Antibody mutations against an HTH cro/C1-type domain-containing protein from Eubacteriales

Target sequence: MTDSRKLKAVIIEKGFTQDQIAELIGMSSATFSYKLNNKVEFKASEILIISKVLELTTQQTMDIFFAENVENKSTKLSAST

Starting Fv, with the heavy chain (HC) and light chain (LC) each numbered sequentially: VH: DVQLQESGPSLVKPSQTLSLTCSVTGDVSTINGLSWIRKFPGNRLEYMGYVDKDGVTNYNPSLKSRISITRDTSKNQYYLDLNSVTTEDTATYYCANGIIEYWGQGTLVTVSA VL: DIVLTQSPATLSVTPGNSVSLSCRASQSVLMMLHWYQQKSHESPRLLIKYARYRASGIPSRFRGRGRGTRFRLSINSVETEDFGMYFCQQSFGWNDTFGGGTKLEIK

Co-folded model of the target and the binder:
Amino acid sequence: MTDSRKLKAVIIEKGFTQDQIAELIGMSSATFSYKLNNKVEFKASEILIISKVLELTTQQTMDIFFAENVENKSTKLSAST
Amino acid sequence: DVQLQESGPSLVKPSQTLSLTCSVTGDVSTINGLSWIRKFPGNRLEYMGYVDKDGVTNYNPSLKSRISITRDTSKNQYYLDLNSVTTEDTATYYCANGIIEYWGQGTLVTVSA
Amino acid sequence: DIVLTQSPATLSVTPGNSVSLSCRASQSVLMMLHWYQQKSHESPRLLIKYARYRASGIPSRFRGRGRGTRFRLSINSVETEDFGMYFCQQSFGWNDTFGGGTKLEIK
């Protein structure tokens, strides 16, 4: 799952537009928006390119592209005591 | 604004280890990783490797048996160690940020008996 | 490794004229191709990132284009401060690589 809010925030912080990121990875803006909204997952090769372009650390890449639902995490914590 | 500065010896004997420090000042929070690049006599540039904020490294395969890039985040310093140097390692050594946008001034290291 | 071949090796130009520098990659690097200028006794300076986006503070006379394996850097109306070395660099592959450089010199 992609954390859309974190990804959008980093794109802006690094001075890019979503259209520019799509162009850099060889993707239409429509397809990028589809993937950004979790209609289709990003491919591993796309994640690697985006991570290089946005200067993501390994941890940031995991947090953005392999995100867990925060509500699910809270539920797990409560159940496990 | 971020500033990068290389430091270390200017002369190293063959078979020894070349050790350099890159000190990062200014907006250090904008640095997510650090690259080392060298320029040989004759204007050839060579990417040596990179270390990210989490300590994950990526090394030029031609150097992988001899190179170590490390960091001390409490000091905002990054280190290059190149083992078993020869005269062919004579070059100007630069540190740069991970996307190779900001460069240090460079330091000339001569390997000579 | 991805080999970057720059041509010509040397380019002589009269100030005021325009030039174009070439960089060819041995395999596709998409748009992950960057251009640097290095003047004598200076560190390299990023000019163009990702094939066509000028770095901050770079004059508009510098323009990049290309995608895949063929890239060009254009300098319209060369100024005296533009003479020096120009390098391309790719960041697509496992190992970043640089081209051999083009020397831009006064005719």
């Amino acid at each position: 799952m992609t954390d859309s809010r974190k990804l959008k925030a980093v794109i802006i912080e690094k001075g890019f537009t979503q259209d520019q990121i799509a162009e850099l990875i060889g993707m239409s803006s429509a397809t990028f928006s589809y993937k950004l909204n979790n209609k289709v997952e990003f491919k591993a090769s796309e994640i690697l390119i985006i991570s290089k372009v946005l200067e993501l650390t390994t941890q940031q890449t995991m947090d953005i592209f392999f995100a867990e639902n925060v509500e699910n995490k809270s539920t797990k914590l409560s159940a496990s005591t | 604004d971020v500033q990068l500065q290389e430091s270390g010896p200017s002369l190293v004997k063959p078979s020894q280890t070349l050790s350099l420090t890159c000190s990062v000042t200014g907006d250090v929070s904008t640095i997510n990783g650090l690259s080392w690049i060298r320029k040989f006599p004759g204007n050839r540039l060579e990417y040596m490797g990179y270390v990210d904020k989490d300590g994950v490294t990526n090394y030029n395969p031609s150097l992988k048996s001899r190179i170590s890039i490390t960091r001390d985040t409490s000091k905002n310093q990054y280190y290059l160690d190149l083992n078993s140097v020869t005269t062919e390692d004579t070059a100007t050594y630069y540190c740069a940020n991970g996307i190779i946008e900001y460069w240090g001034q460079g330091t000339l290291v001569t390997v000579s008996a | 490794d991805i080999v970057l071949t720059q041509s010509p090796a040397t380019l002589s130009v009269t100030p005021g004229n325009s030039v174009s520098l070439s960089c060819r990659a041995s395999q596709s690097v998409l748009m992950m191709l960057h251009w640097y200028q290095q003047k004598s006794h200076e560190s390299p300076r990023l000019l163009i990132k990702y094939a066509r986006y000028r770095a901050s503070g770079i004059p508009s006379r510098f323009r990049g284009r290309g995608r895949g394996t063929r890239f060009r850097l254009s300098i319209n109306s060369v100024e005296t401060e533009d003479f020096g070395m120009y390098f391309c660099q790719q960041s697509f592959g496992w190992n970043d690589t640089f081209g051999g450089g083009t020397k831009l010199e006064i005719k």

All structures and binding effects described here come from computation, and none has been measured.

What does HC T30N/LC S91E do to the starting design, the first reference? Predicted binding is weaker. HC position 30 makes no steady contact with either side chain, and LC Glu91 keeps serine's backbone hydrogen bond to target Lys52 without adding a salt bridge. Elsewhere, HC Asp54 loses its hydrogen bond to the target Gln59 backbone and LC Met32 leaves target Ile49, which may explain the decline.

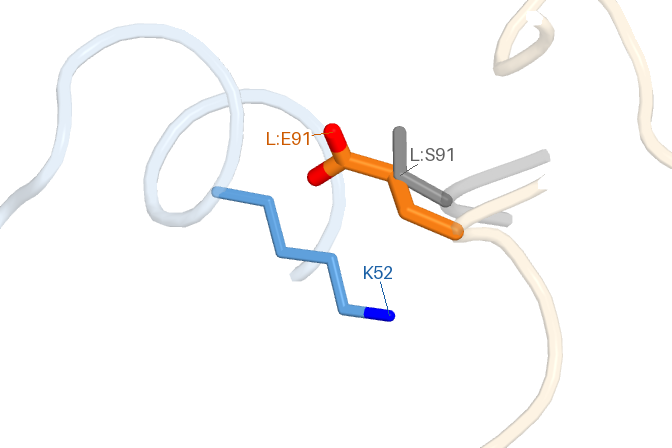
LC S91E near target Lys52, with the old side chain gray, the new one orange and target residues blue. Only one of the repeated predictions is pictured each time, with dashes for its possible hydrogen bonds; the discussion ignores those that don't recur across predictions.

How does HC D52E/LC F92L compare? It is predicted to stabilize the complex. In CDR-H2, Asp52 only grazes target Thr58, whereas the longer glutamate rests against Thr57 and Thr58 and hydrogen-bonds to both the side chain and backbone of Thr58. In CDR-L3, Leu92 retains the contact with target Ile49 and adds a backbone hydrogen bond to Lys52. These gains apparently outweigh the loss of HC Asp54's bond to target Gln59, and both mutations enter the reference.

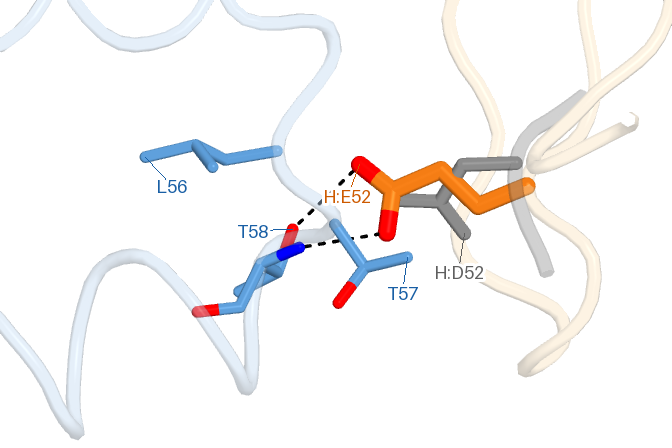
HC D52E beside target Leu56, Thr57 and Thr58.

What happens with LC M32V, in CDR-L1? The mutant is a poorer predicted binder. Methionine lies against target Ile49, Lys52 and Val53, while valine holds no steady contact. Both are hydrophobic, so this single mutation suggests that the site needs methionine's length and flexibility.

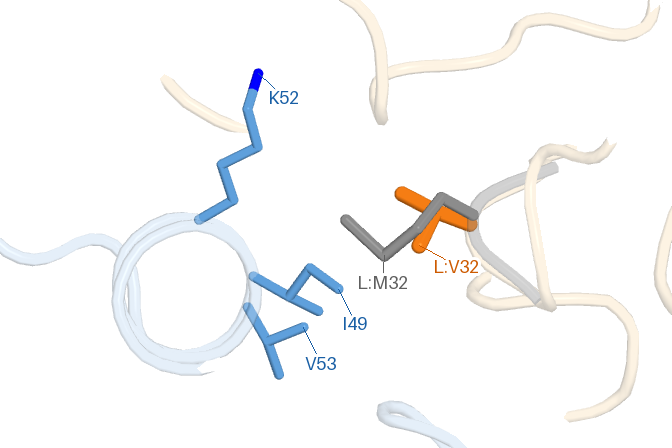
LC M32V with target Ile49, Lys52 and Val53.

What is the effect of HC E52D/LC Y50K? It scores below the reference. In CDR-L2, Lys50 preserves tyrosine's packing with target Phe16, Leu24 and Val53, adding a hydrogen bond to the Val53 backbone and a salt bridge to Glu55. However, the shorter HC Asp52 keeps only one hydrogen bond to target Thr58, LC Tyr53 loses its bond to target Glu23, and LC Ser91 loses its bond to target Lys52. A new salt bridge need not mean a net gain.

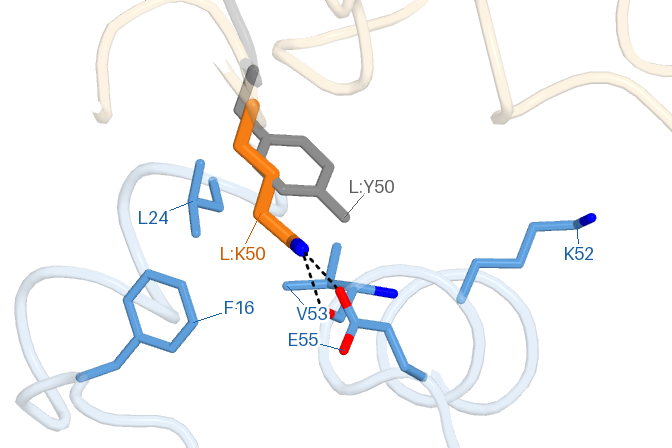
LC Y50K among target Phe16, Leu24, Lys52, Val53 and Glu55.

How does LC Y53G/L92F fare? The pair is expected to hurt binding. Glycine at CDR-L2 position 53 has no side chain to replace tyrosine's hydrogen bond to target Glu23. LC Phe92 still meets target Ile49 but lacks the backbone bond to Lys52. A new contact between LC Leu30 and target Ile25 does not seem to compensate.

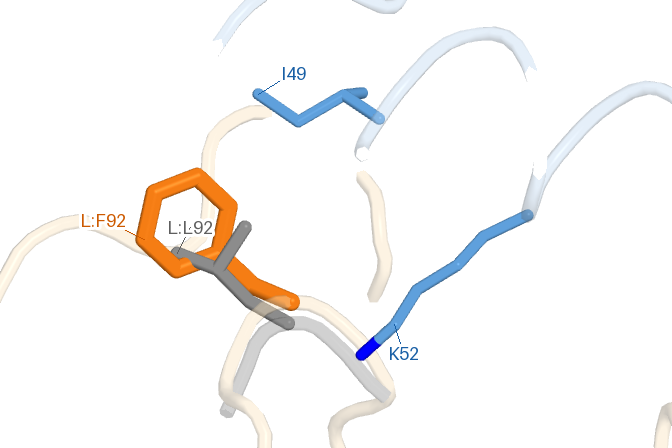
LC L92F next to target Ile49 and Lys52.

What follows from HC N32T/LC Y53H? Predicted binding weakens. In CDR-H1, Asn32 hydrogen-bonds to the target Glu55 backbone and sits against Thr57, but threonine only skims them. LC His53 brushes target Gln20 and gives up the bond to Glu23, and HC Glu52 loses its packing with target Thr58. Both replacements stay polar, yet probably lack the reach or geometry for the old bonds.

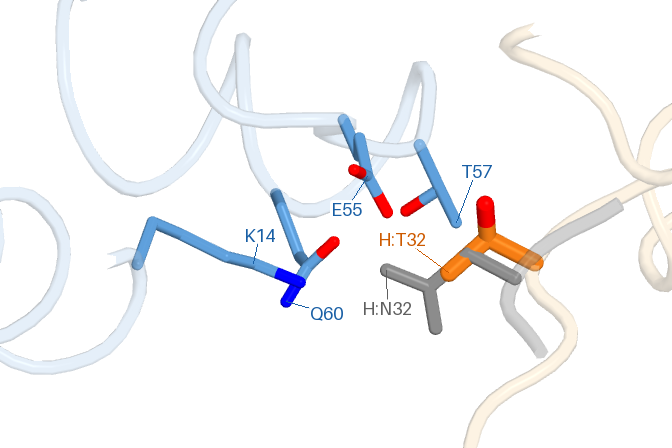
HC N32T with target Lys14, Glu55, Thr57 and Gln60.

What is the outcome of LC M31R/Y50D? It is predicted to destabilize the complex severely. In the reference, CDR-L1 Met31 lies against target Glu23 and Leu24, and LC Tyr50 covers target Phe16, Leu24 and Val53. The mutant cannot be placed reliably on the target, so its contacts are unknown. Two new charges at a largely hydrophobic patch are a plausible cause.

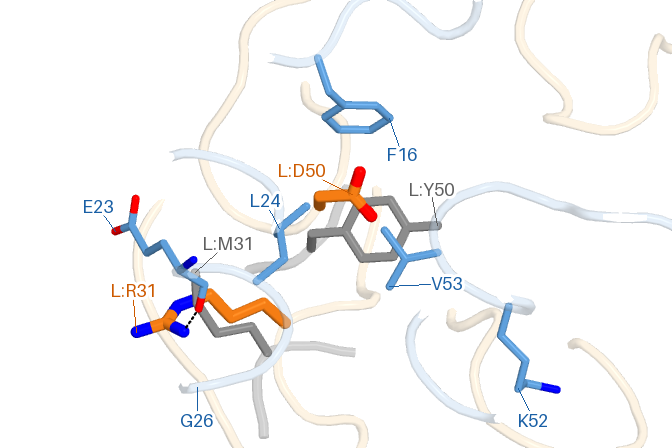
LC M31R/Y50D with target Phe16, Glu23, Leu24, Gly26, Lys52 and Val53.

Where does HC V56I/LC R52S stand? Predicted binding is about the same, and the reference is kept. In CDR-H2, the larger Ile56 turns a glancing contact with target Thr58 into packing. In CDR-L2, Ser52 gives up arginine's salt bridge to target Glu23, but LC framework Arg67 forms one in its place. The gains may offset the loss.

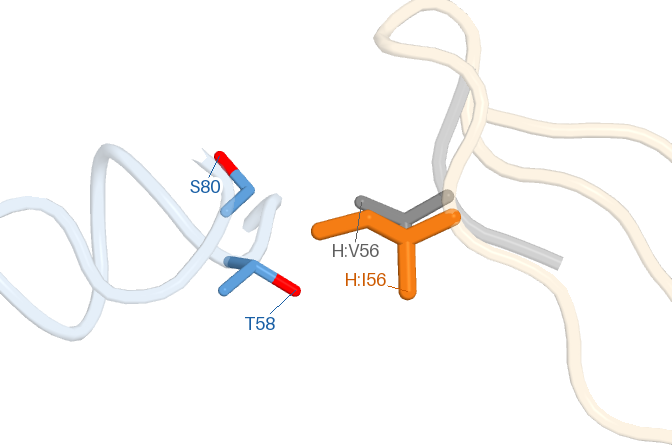
HC V56I with target Thr58 and Ser80.

What does LC L30F/R52W do? This mutant scores below the reference. In CDR-L1, Phe30 settles against target Ile49, which leucine hardly reaches. LC Trp52 contacts target Glu23 but cannot form a salt bridge, and LC Met31 loses its packing there. Aromatic bulk seems a poor substitute for the charge pair, although the two mutations cannot be judged separately.

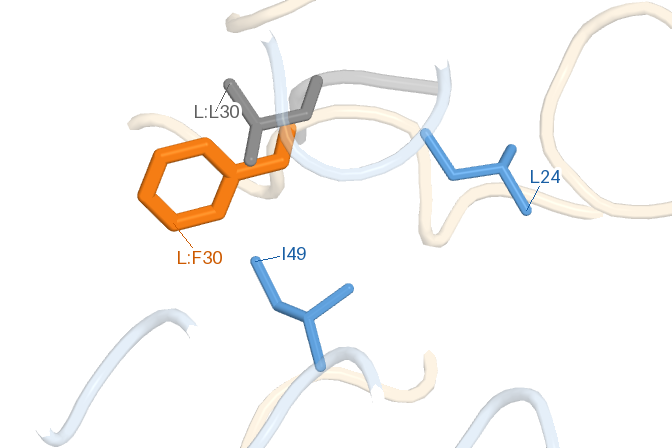
LC L30F near target Leu24 and Ile49.

How does HC D54E, in CDR-H2, affect the complex? Predicted binding is stronger, and the mutant becomes the reference. Aspartate only skims target Thr57, Thr58 and Gln59, and glutamate likewise skims Thr57 and Gln59. The gain belongs to this one mutation, but the contacts do not explain it.

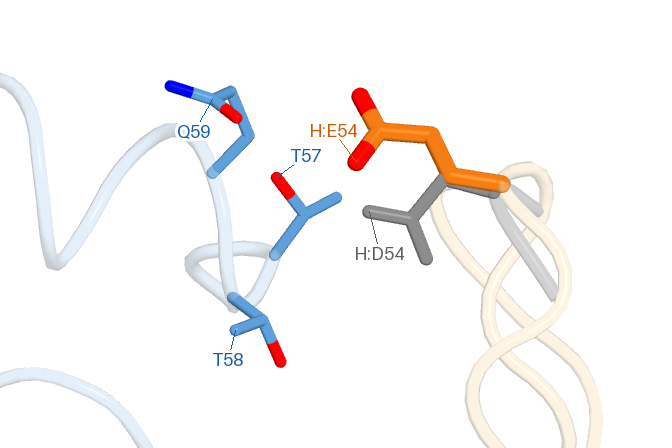
HC D54E beside target Thr57, Thr58 and Gln59.

What comes of HC E52I/LC L92M? It is a far poorer predicted binder. HC Ile52 has no polar side chain for hydrogen bonding and loses all steady contact with target Thr57 and Thr58. HC Asn32 also lets go of target Glu55 and Thr57, suggesting that these heavy-chain contacts support one another. LC Met92 keeps the backbone bond to target Lys52 but no longer lies against Ile49.

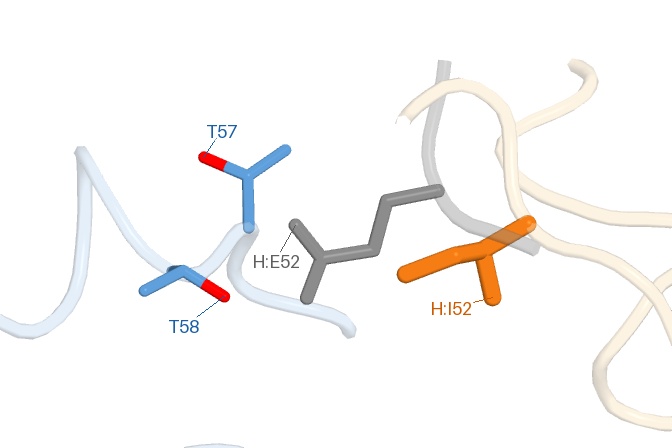
HC E52I with target Thr57 and Thr58.

How does LC M32A/R52S perform? Predicted binding is much weaker. Alanine, like valine earlier, appears too short to reach target Ile49, Lys52 and Val53. LC Ser52 drops the salt bridge to target Glu23, this time with no replacement from LC Arg67. LC Tyr50 also leaves target Phe16, and LC Leu92 loses its bond to target Lys52, although LC Asp96 gains a salt bridge to that lysine.

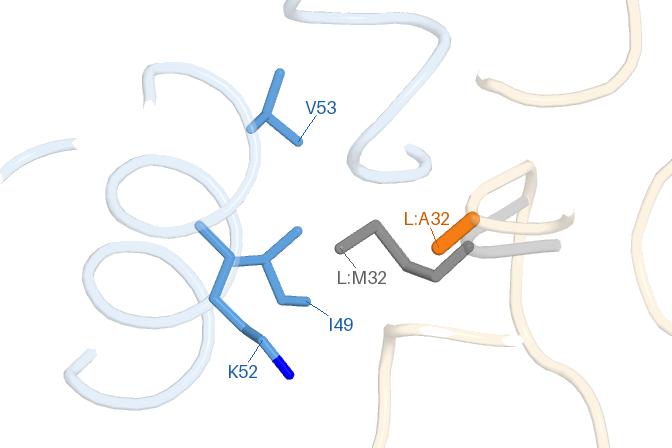
LC M32A with target Ile49, Lys52 and Val53.

What is the result of LC L30E/Y53W? The pair is expected to help binding, and both mutations are carried forward. LC Glu30 packs against target Ile49, presumably through its methylene groups. LC Trp53 trades tyrosine's hydrogen bond to target Glu23 for broader coverage, extending from Gln20 to Phe16 and Leu24. HC Glu54 gains a hydrogen bond to target Thr57, while LC Leu92 and Gly93 lose their backbone bonds to target Lys52. The added packing plausibly contributes, but neither mutation is tested alone.

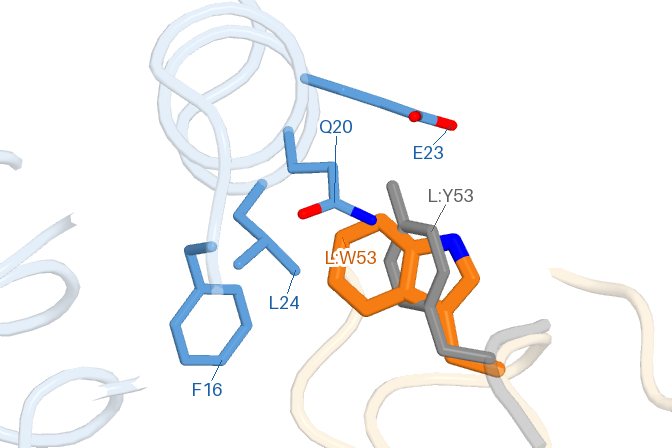
LC Y53W among target Phe16, Gln20, Glu23 and Leu24.

What about LC E30V/R52I? The mutant scores far below the reference. The shorter LC Val30 makes only marginal contact with target Leu24 and Ile49, and LC Ile52 merely grazes target Glu23 where arginine forms a salt bridge. Losing packing and a charge pair together likely accounts for the drop.

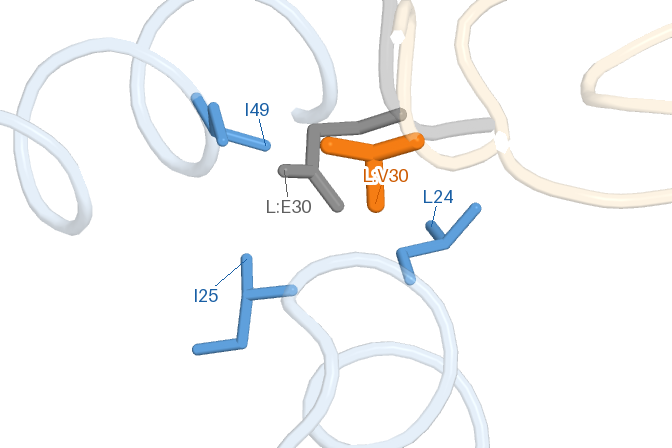
LC E30V near target Leu24, Ile25 and Ile49.

What does HC N32K/E54L change? It is predicted to destabilize the complex. HC Lys32 brushes target Lys14, Glu55 and Gln60, replacing asparagine's bond to the Glu55 backbone with no salt bridge. HC Leu54 loses glutamate's hydrogen bond and packing with target Thr57. This stretch of the target seems to favor well-placed hydrogen-bonding groups.

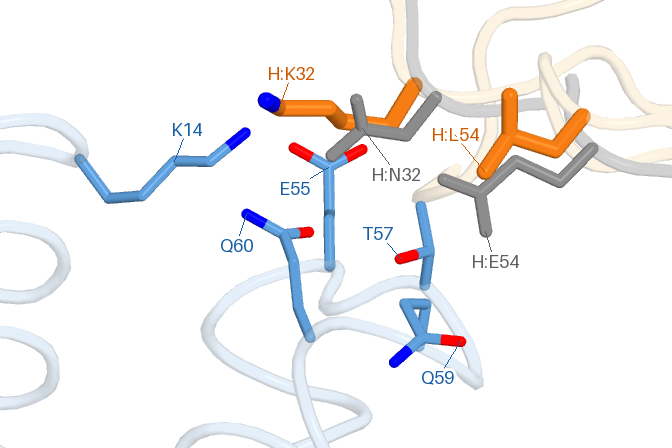
HC N32K/E54L with target Lys14, Glu55, Thr57, Gln59 and Gln60.

How does HC E52A/LC R52D turn out? It is a poorer predicted binder. HC Ala52 loses hold of target Thr57 and Thr58, and as with isoleucine, HC Asn32 loses its contacts too. HC Glu54's bond to target Thr57 also disappears. LC Asp52 puts a negative charge close to target Glu23, probably turning attraction into repulsion.

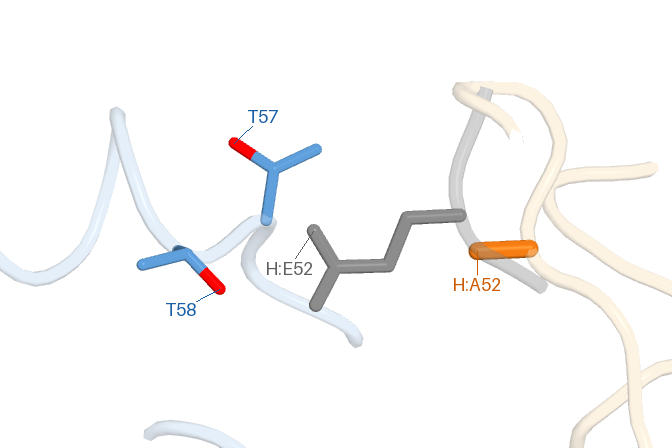
HC E52A with target Thr57 and Thr58.

What happens with HC G98D/LC L92F? The pair is expected to hurt binding badly. In CDR-H3, Gly98 hardly meets target Glu55, whereas aspartate presses a like charge against it. LC Phe92 keeps the contact with target Ile49 and gains a backbone bond to Lys52, and LC Met32 regains packing with target Ile49. Since the light chain loses nothing, repulsion at HC position 98 is the likelier cause.

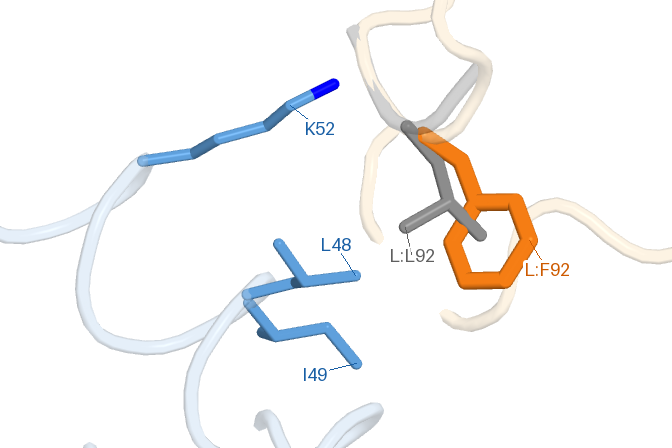
LC L92F with target Leu48, Ile49 and Lys52.

What does LC G93S, in CDR-L3, do? Predicted binding is essentially unchanged, so the reference stays. Serine makes a backbone hydrogen bond to target Lys52, which glycine only skims, and LC Trp94 comes to rest against target Leu48 and Lys52. These extra contacts bring no clear benefit.

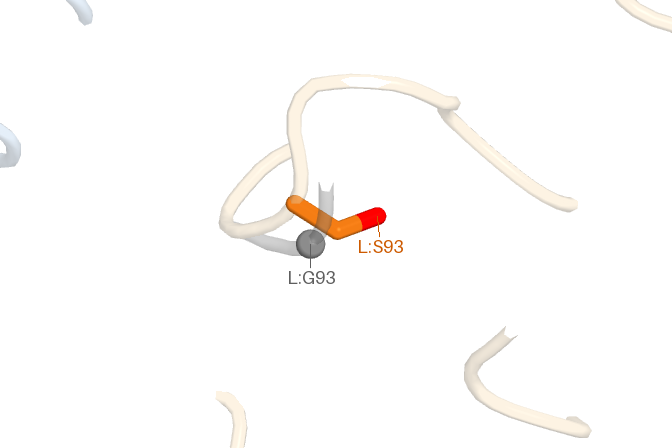
LC G93S, with no target residue near enough to be drawn.

The best design overall carries HC D52E/D54E and LC L30E/Y53W/F92L, and its predicted binding is far stronger than that of the start, with a confidently modelled interface.

Final sequence: VH: DVQLQESGPSLVKPSQTLSLTCSVTGDVSTINGLSWIRKFPGNRLEYMGYVEKEGVTNYNPSLKSRISITRDTSKNQYYLDLNSVTTEDTATYYCANGIIEYWGQGTLVTVSA VL: DIVLTQSPATLSVTPGNSVSLSCRASQSVEMMLHWYQQKSHESPRLLIKYARWRASGIPSRFRGRGRGTRFRLSINSVETEDFGMYFCQQSLGWNDTFGGGTKLEIK

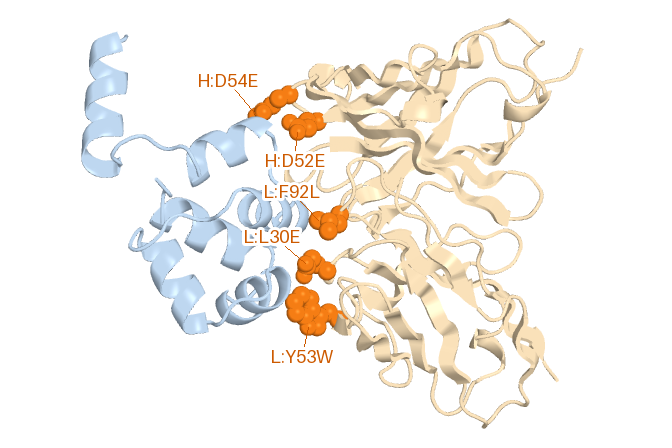
The final complex, with the target pale blue, the binder pale orange and side chains that differ from the start as orange spheres.

Against the target stretch from Glu55 to Thr58, the predictions favor hydrogen-bonding side chains of the right length: asparagine at HC 32 and glutamate at HC 52 and 54. Against the hydrophobic surface of target Phe16, Leu24, Ile49 and Val53, they favor methionine at LC 31 and 32, tyrosine at LC 50 and tryptophan at LC 53, with LC Glu30 and Leu92 meeting Ile49. Target Glu23 is best served by a positive partner, here LC Arg52, while LC Arg67 bonds to the nearby target backbone and the LC Ser91 backbone engages target Lys52.

The predictions disfavor short side chains at LC 32, nonpolar ones at HC 52, charging LC 31 and 50 together, and aspartate facing target Glu23 or Glu55. Only the effects of LC M32V, HC D54E and LC G93S are seen in isolation, so the other preferences are inferences from paired mutations.